Researcher: The target is a putative bacterial pterin-4-alpha-carbinolamine dehydratase: MATLSEAELQEGLERLAGWQVVEGRLEKTFAFKTYPEGVAFAVKVALLAERTDHHPDSLEVRWGQVRVAYVTHSAGGITRLDLEAAAQVDALV

The starting nanobody, numbered sequentially, is: DVQLQESGGGSVQAGGSLTLSCTASGLTFNSPVMGWYRQAPGKERELIATILIGGRANYKDSVQGRFIITRDNTGDNTKSTVTLQMNRLKPEDTAVYYCNTYTLRTGTDTWGQGTRVTVSS

Modelled complex:
Amino acid sequence: MATLSEAELQEGLERLAGWQVVEGRLEKTFAFKTYPEGVAFAVKVALLAERTDHHPDSLEVRWGQVRVAYVTHSAGGITRLDLEAAAQVDALV
Amino acid sequence: DVQLQESGGGSVQAGGSLTLSCTASGLTFNSPVMGWYRQAPGKERELIATILIGGRANYKDSVQGRFIITRDNTGDNTKSTVTLQMNRLKPEDTAVYYCNTYTLRTGTDTWGQGTRVTVSS
């Protein structure tokens, strides 16, 4: 899977809500009222990753927040797999 | 093969409302991002609203608060129907409105044939 050009990345970001590029990774922070809700969401993200064989570069659970970051290390950048994963994660909320 | 069926266009007075509908069939793996574009005479086609399979929507600033996009999917996700409720229409909303599917994995667009909306002052 090829690394996205800047134009391709912008096309994808336009179609997503709240995802941004931070230090070369596709990231979004999700807010939850309680810690257990965040943990449950993180588990859903992890199970999605196993089902699709594409794992977040990081999945961080904090009080009331979960931060999800994608990048495709084998390609050295953000790919269409990362964009697809971002949309799939949004559907879990 | 993704197929799109659009409906709901027409003419309306400024301040009025219209509802556009689009049914996408032949959807497969990784249900696409769906949305609406519009093209006014002499202008480039512009993205105005998108909606993910889970119902999360994004809007261009010029339509935010006036237009509402919603999406219904069949249980097997092989069909989706997207509705654009357009309220408080202005003459500048006059355009041909196109339904679109965008498959993130491939970067591929599929377009409807367009439905014309005319808003009279």

Modeller: Every structure here, and every gain, loss or lack of change in binding, is a computational estimate rather than a measurement.

Researcher: The first design makes the replacements T50Y and N58F in the binder's CDR2. T50 rests against the target's R15, and N58 hydrogen-bonds to the backbone of its E14. What happens?

Modeller: It is predicted to bind worse, and its placement is uncertain. The rings may be too bulky here, and phenylalanine cannot supply that hydrogen bond. The starting design remains the current lead.

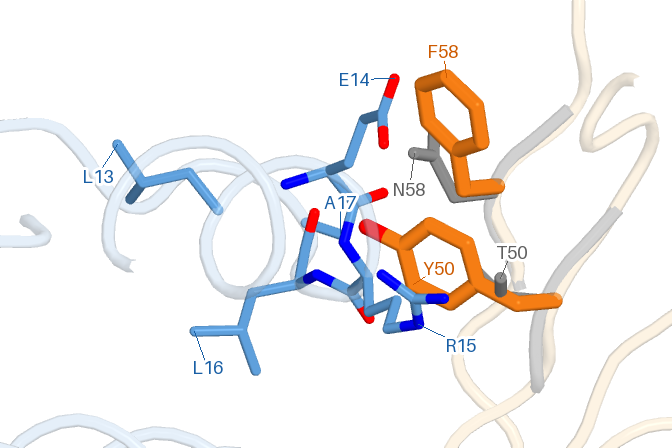
T50Y and N58F overlaid on the earlier pose near target E14 and R15, with old side chains gray, new ones orange and target residues blue. In every panel, a dashed line is a polar contact in that particular model; a bond that most other predictions lack is treated as absent in the text.

Researcher: What about L52I in CDR2 with Y102D in CDR3? L52 touches the target's D90, while Y102 lies against its R15 and hydrogen-bonds to its R80.

Modeller: Computed binding goes down, with no dependable pose. Aspartate might seem suited to arginines, but it probably cannot match tyrosine's reach or broad surface. L52I could also contribute.

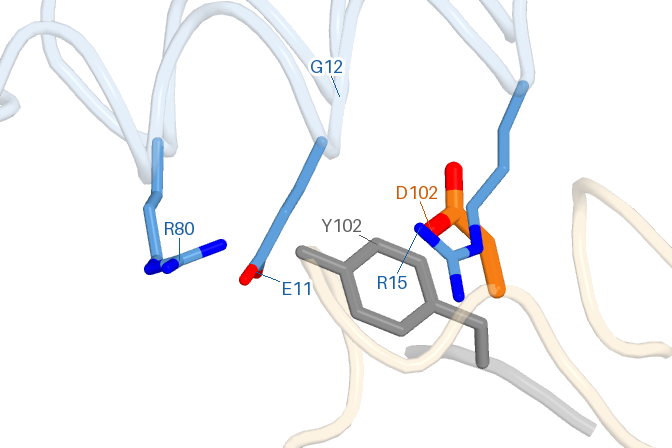
Y102D overlaid on the earlier pose near target R15 and R80.

Researcher: And Y102D with L104E? In CDR3, L104 contacts the target's helix at L83 and E84, and its backbone hydrogen-bonds to R80.

Modeller: Predicted affinity decreases, again without a trustworthy arrangement. Besides losing the tyrosine, this design may put a negative charge against hydrophobic L83 and acidic E84.

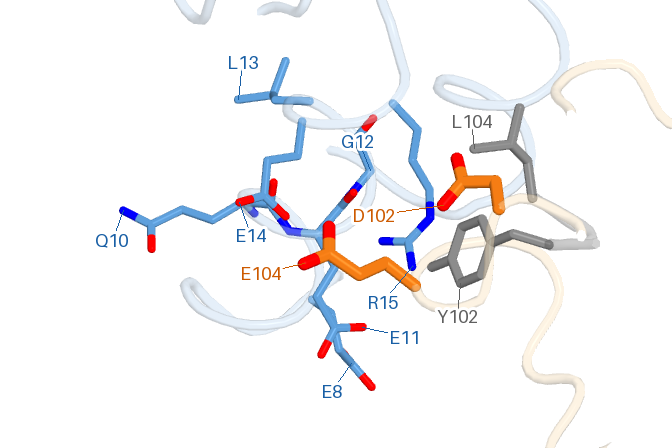
L104E and Y102D overlaid on the earlier pose, with target E11, E14 and R15.

Researcher: Take R105F and D109S, both in CDR3. R105 forms a salt bridge with the target's E84, and D109 forms one with its R15.

Modeller: This is expected to be a weaker binder, and its contacts cannot be read reliably. Giving up both charge pairs without adequate substitutes may be the cost.

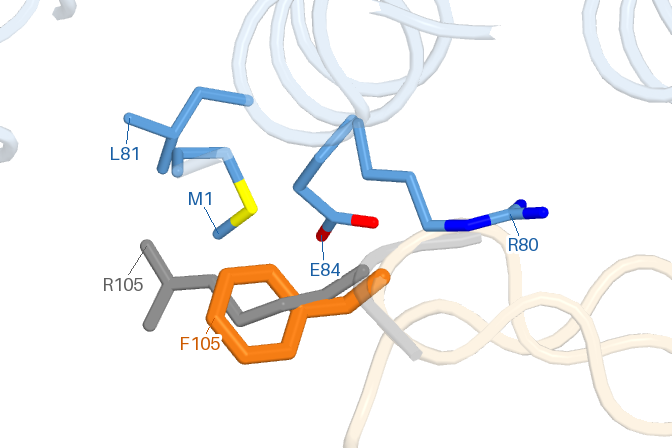
R105F near target R80, L81 and E84.

Researcher: How do N100A and Y102H fare in CDR3? N100 has no lasting contact with the target, whereas Y102 engages its R15 and R80.

Modeller: The pair is predicted to diminish binding and leaves the pose in doubt. Histidine may be too short to stand in for tyrosine, or N100 may support the loop. The current lead is still the starting design.

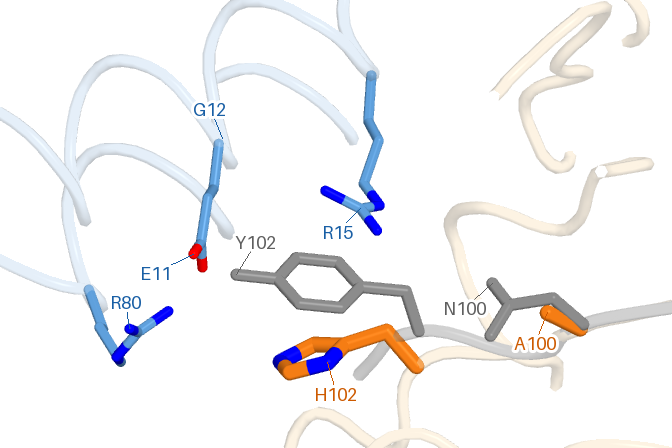
Y102H and N100A overlaid on the earlier pose near target R15 and R80.

Researcher: Consider R56L in CDR2 with R105M. R56 touches the target's A17 and forms a salt bridge with D90, but sits near its positive K28. R105 pairs with the target's E84.

Modeller: Predicted affinity increases greatly, making this the current lead. L56 keeps contact with A17 and D90, while M105 nestles against the target's R80, L81 and E84. The binder's N58 now reaches the target's L16 backbone and A17, though L104 loses touch with E84. Relief from K28 repulsion and better nonpolar packing may outweigh the lost salt bridges, but neither replacement can be credited alone.

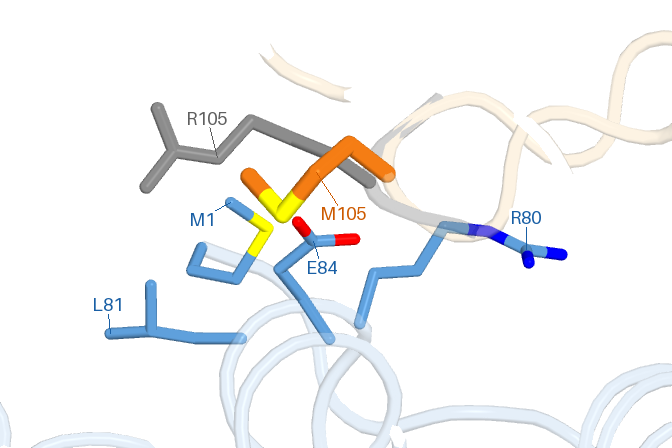
R105M beside target R80, L81 and E84.

Researcher: On that background, what do G54N in CDR2 and T103N in CDR3 do? G54 only grazes the target's A91, and T103 makes no consistent contact.

Modeller: They are predicted to boost binding, and both join the current lead. N54 hydrogen-bonds to the target's D90 backbone and rests on A91, while N103 still has no regular partner. Binder contacts from N30 to E84 and from N58 to A17 disappear. The new hydrogen bond is a plausible explanation, although N103 could act through loop shape.

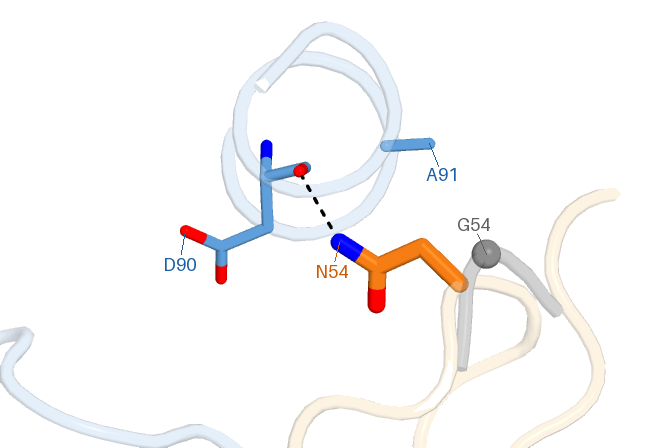
G54N beside target D90 and A91.

Researcher: Now L104F with D109N. L104 touches the target's L83 and bonds to R80 through its backbone, and D109 has its salt bridge with the target's R15.

Modeller: This design is expected to be a stronger binder and becomes the current lead. F104 keeps the backbone bond and spreads across the target's G12, R15, L16, L83, E84 and A87. N109 holds R15 through a neutral hydrogen bond. The binder's N58 regains A17, and Y102 settles against the target's E11. The ring probably fills the space between the helices more fully, though its effect is not separated from that of N109.

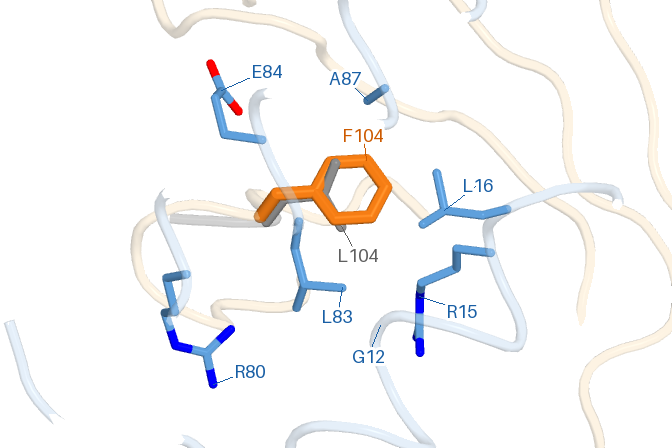
L104F among target G12, R15, L16, L83, E84 and A87.

Researcher: What follows from T50N and N58R? T50 leans on the target's R15, while N58 hydrogen-bonds to its L16 backbone and touches A17.

Modeller: Computed binding goes down, so neither is kept. N50 trades the R15 contact for a hydrogen bond to the target's E14 backbone. R58 bonds to the E14 and L16 backbones and still touches A17. The added bonds may not repay the lost packing and the cost of taking polar groups out of water.

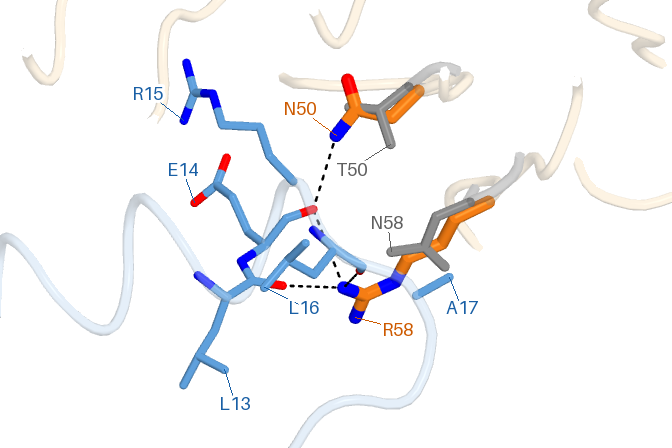
N58R and T50N beside target E14, R15, L16 and A17.

Researcher: Suppose the replacements are I53K in CDR2 and Y102Q. I53 just brushes the target's A91. Y102 now lies against its E11 and R15, hydrogen-bonding to E11 and R80.

Modeller: The design is predicted to bind much worse. K53 finds no stable partner, and Q102 keeps the E11 bond and R15 contact but loses R80. The binder's V33 and F104 lose the target's R15 and G12 respectively, while P32 gains A87 and N100 bonds to R15. Losing the tyrosine ring may unsettle the surrounding fit.

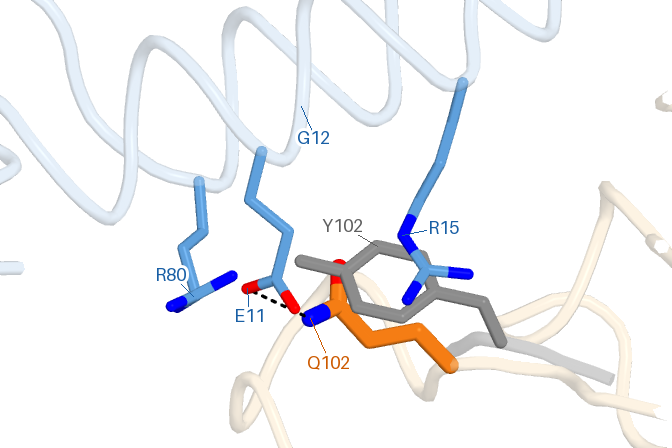
Y102Q beside target E11, R15 and R80.

Researcher: How about L52Y and M105Y? L52 sits against the target's D90, and M105 against its R80, L81 and E84.

Modeller: Predicted affinity decreases sharply. Y52 hydrogen-bonds to D90 and reaches the target's A87, while Y105 touches its M1, L81 and E84. The binder's F29 gains contacts too, but V33 and T50 leave the target's R15, and F104 loses its backbone bond to R80. The larger rings may push the binder out of position.

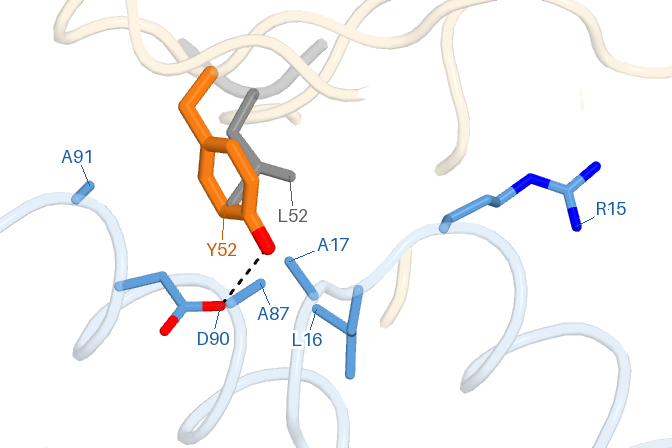
L52Y near target A87 and D90.

Researcher: Another design combines S31F in CDR1 with Y102R. S31 skims the target's E84, A87 and Q88, while Y102 spans its E11, R15 and R80.

Modeller: It is expected to be a far weaker binder, with no reliable placement. R102 would bring positive charge near the target's arginines, and F31 might crowd the helix.

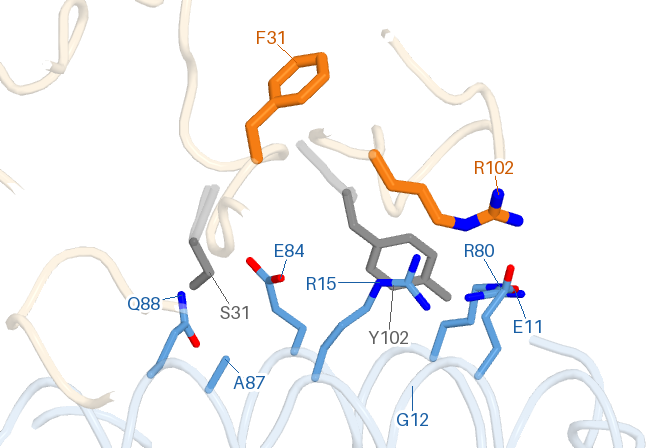
Y102R and S31F overlaid on the earlier pose near target R15, R80, E84 and Q88.

Researcher: And I53F with Y102E? I53 makes only glancing contact with the target's A91, and Y102 has those same partners.

Modeller: Computed binding goes down steeply, and the pose is unresolved. Glutamate lacks the ring and could repel the target's E11, though F53 may share the blame.

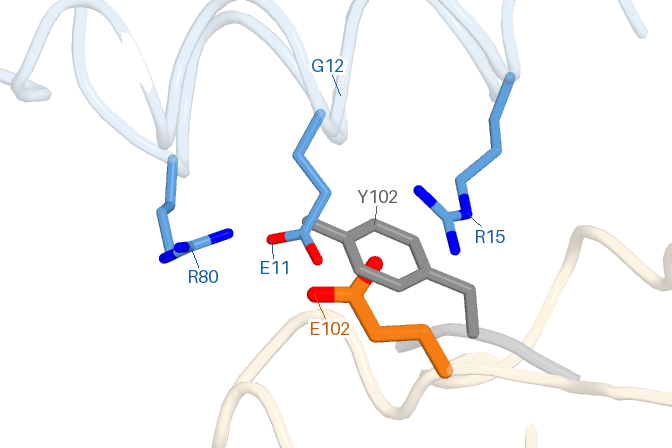
Y102E overlaid on the earlier pose near target E11, R15 and R80.

Researcher: What if Y102Q accompanies L56K? L56 rests against the target's D90, and Y102 bridges its E11 and R80 alongside R15.

Modeller: This is predicted to diminish binding greatly. K56 hardly reaches D90, and the binder's N54 loses its bond there. Q102 again lets go of R80, with the same shifts at binder P32, V33, N100 and F104. That recurrence suggests Y102Q drives the rearrangement, while lysine may restore repulsion from the target's K28.

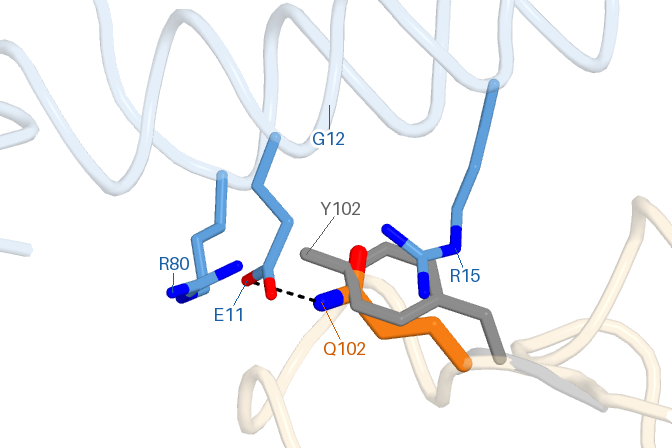
Y102Q near target E11, G12, R15 and R80.

Researcher: Take Y102F with F104R. Y102 hydrogen-bonds to the target's E11 and R80, while F104 lies among its G12, R15, L16, L83, E84 and A87.

Modeller: The design is predicted to bind far worse, and no convincing pose emerges. F102 lacks the hydrogen-bonding hydroxyl, and R104 would put charge into a largely nonpolar site beside R15. Either could be responsible.

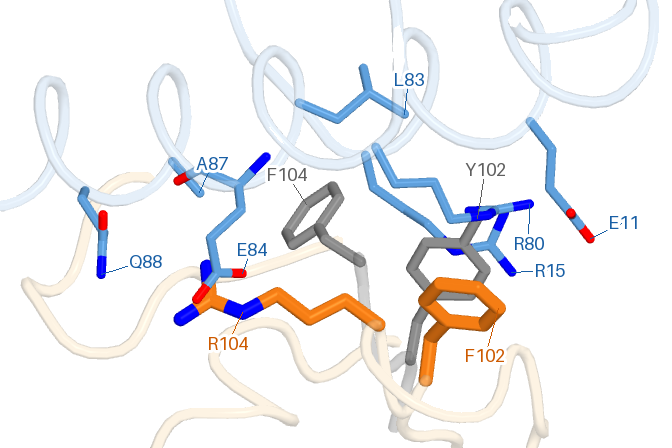
F104R and Y102F overlaid on the earlier pose near target E11, R15, R80 and L83.

Researcher: What do S31A and the CDR3 replacement T106S do? S31 lightly touches the target's E84, A87 and Q88, and T106 grazes its R80.

Modeller: Predicted affinity decreases. A31 has no persistent contact, and S106 still grazes R80. Such small contact changes do not really explain the result.

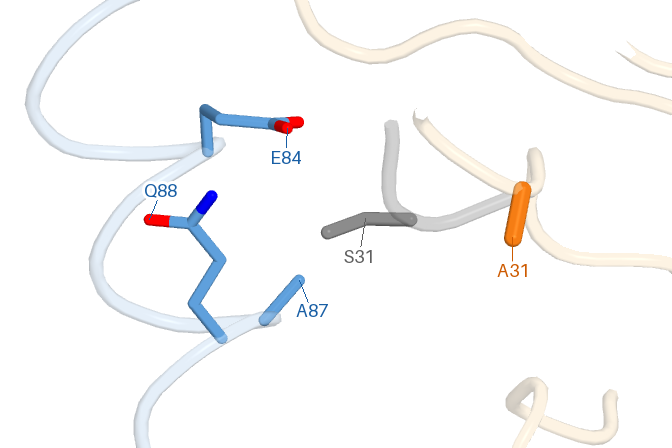
S31A near target E84, A87 and Q88.

Researcher: Consider F104L and M105R, which restore the starting residues. F104 sits between the target's helices with its backbone bonded to R80, and M105 touches the target's R80, L81 and E84.

Modeller: Computed binding goes down. L104 touches only L83 and E84 and lacks the backbone bond. R105 contacts L81 and recovers the E84 salt bridge, which apparently cannot make up for the lost packing and hydrogen bond.

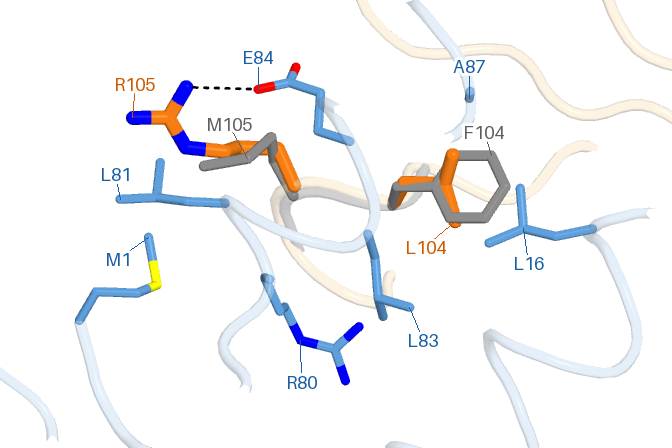
F104L and M105R beside target R80, L81, L83 and E84.

Researcher: And V33G in CDR1 with L52R? V33 presses against the target's R15, and L52 against its D90.

Modeller: This is expected to be a much weaker binder. G33 scarcely meets R15. R52 forms a salt bridge with D90, bonds to the R15 backbone and touches the target's L16. The binder's Y37 and N100 gain contacts with R15, but F104 loses the target's G12. Removing valine probably leaves a gap that these additions cannot offset.

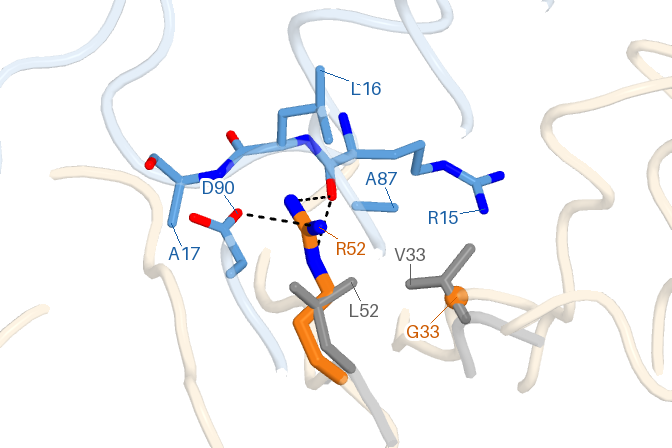
L52R and V33G beside target R15, L16 and D90.

Researcher: Which design is best overall?

Modeller: The current lead, carrying G54N, R56L, T103N, L104F, R105M and D109N. It has a confidently modelled interface and is predicted to bind far better than the start: DVQLQESGGGSVQAGGSLTLSCTASGLTFNSPVMGWYRQAPGKERELIATILINGLANYKDSVQGRFIITRDNTGDNTKSTVTLQMNRLKPEDTAVYYCNTYNFMTGTNTWGQGTRVTVSS

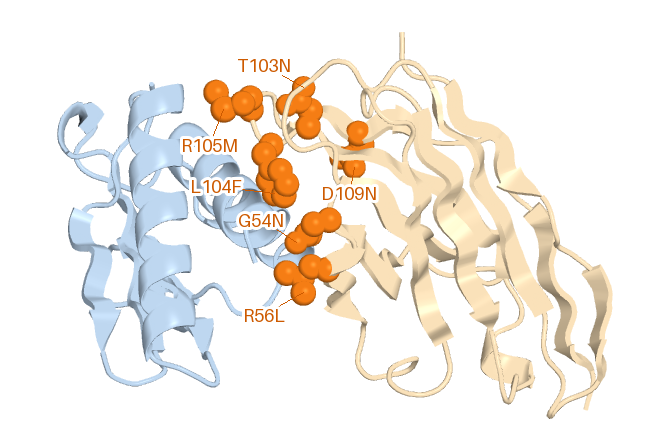
The final complex, with the target pale blue, the binder pale orange and the changed side chains as orange spheres.

Researcher: What does this target want from a binder?

Modeller: The predictions favor close packing supported by neutral hydrogen bonds. The target's R15 is central, surrounded by the binder's V33, T50, Y102 and F104, with hydrogen bonds from Y37 and N109. In CDR3 they favor a tyrosine at 102 bridging the target's E11 and R80, a phenylalanine at 104 between the helices, and a flexible, nonpolar methionine at 105 against its L81. In CDR2 they favor leucines at 52 and 56 beside the target's D90, and asparagines at 54 and 58 bonding to its backbone.

They disfavor replacing Y102, placing charge at 104, stripping the side chain from 33, and adding bulky rings at 50, 52, 58 or 105. A salt bridge is no guarantee of higher predicted affinity when packing is lost with it. Because every design changes a pair of residues, these preferences for individual positions remain inferences.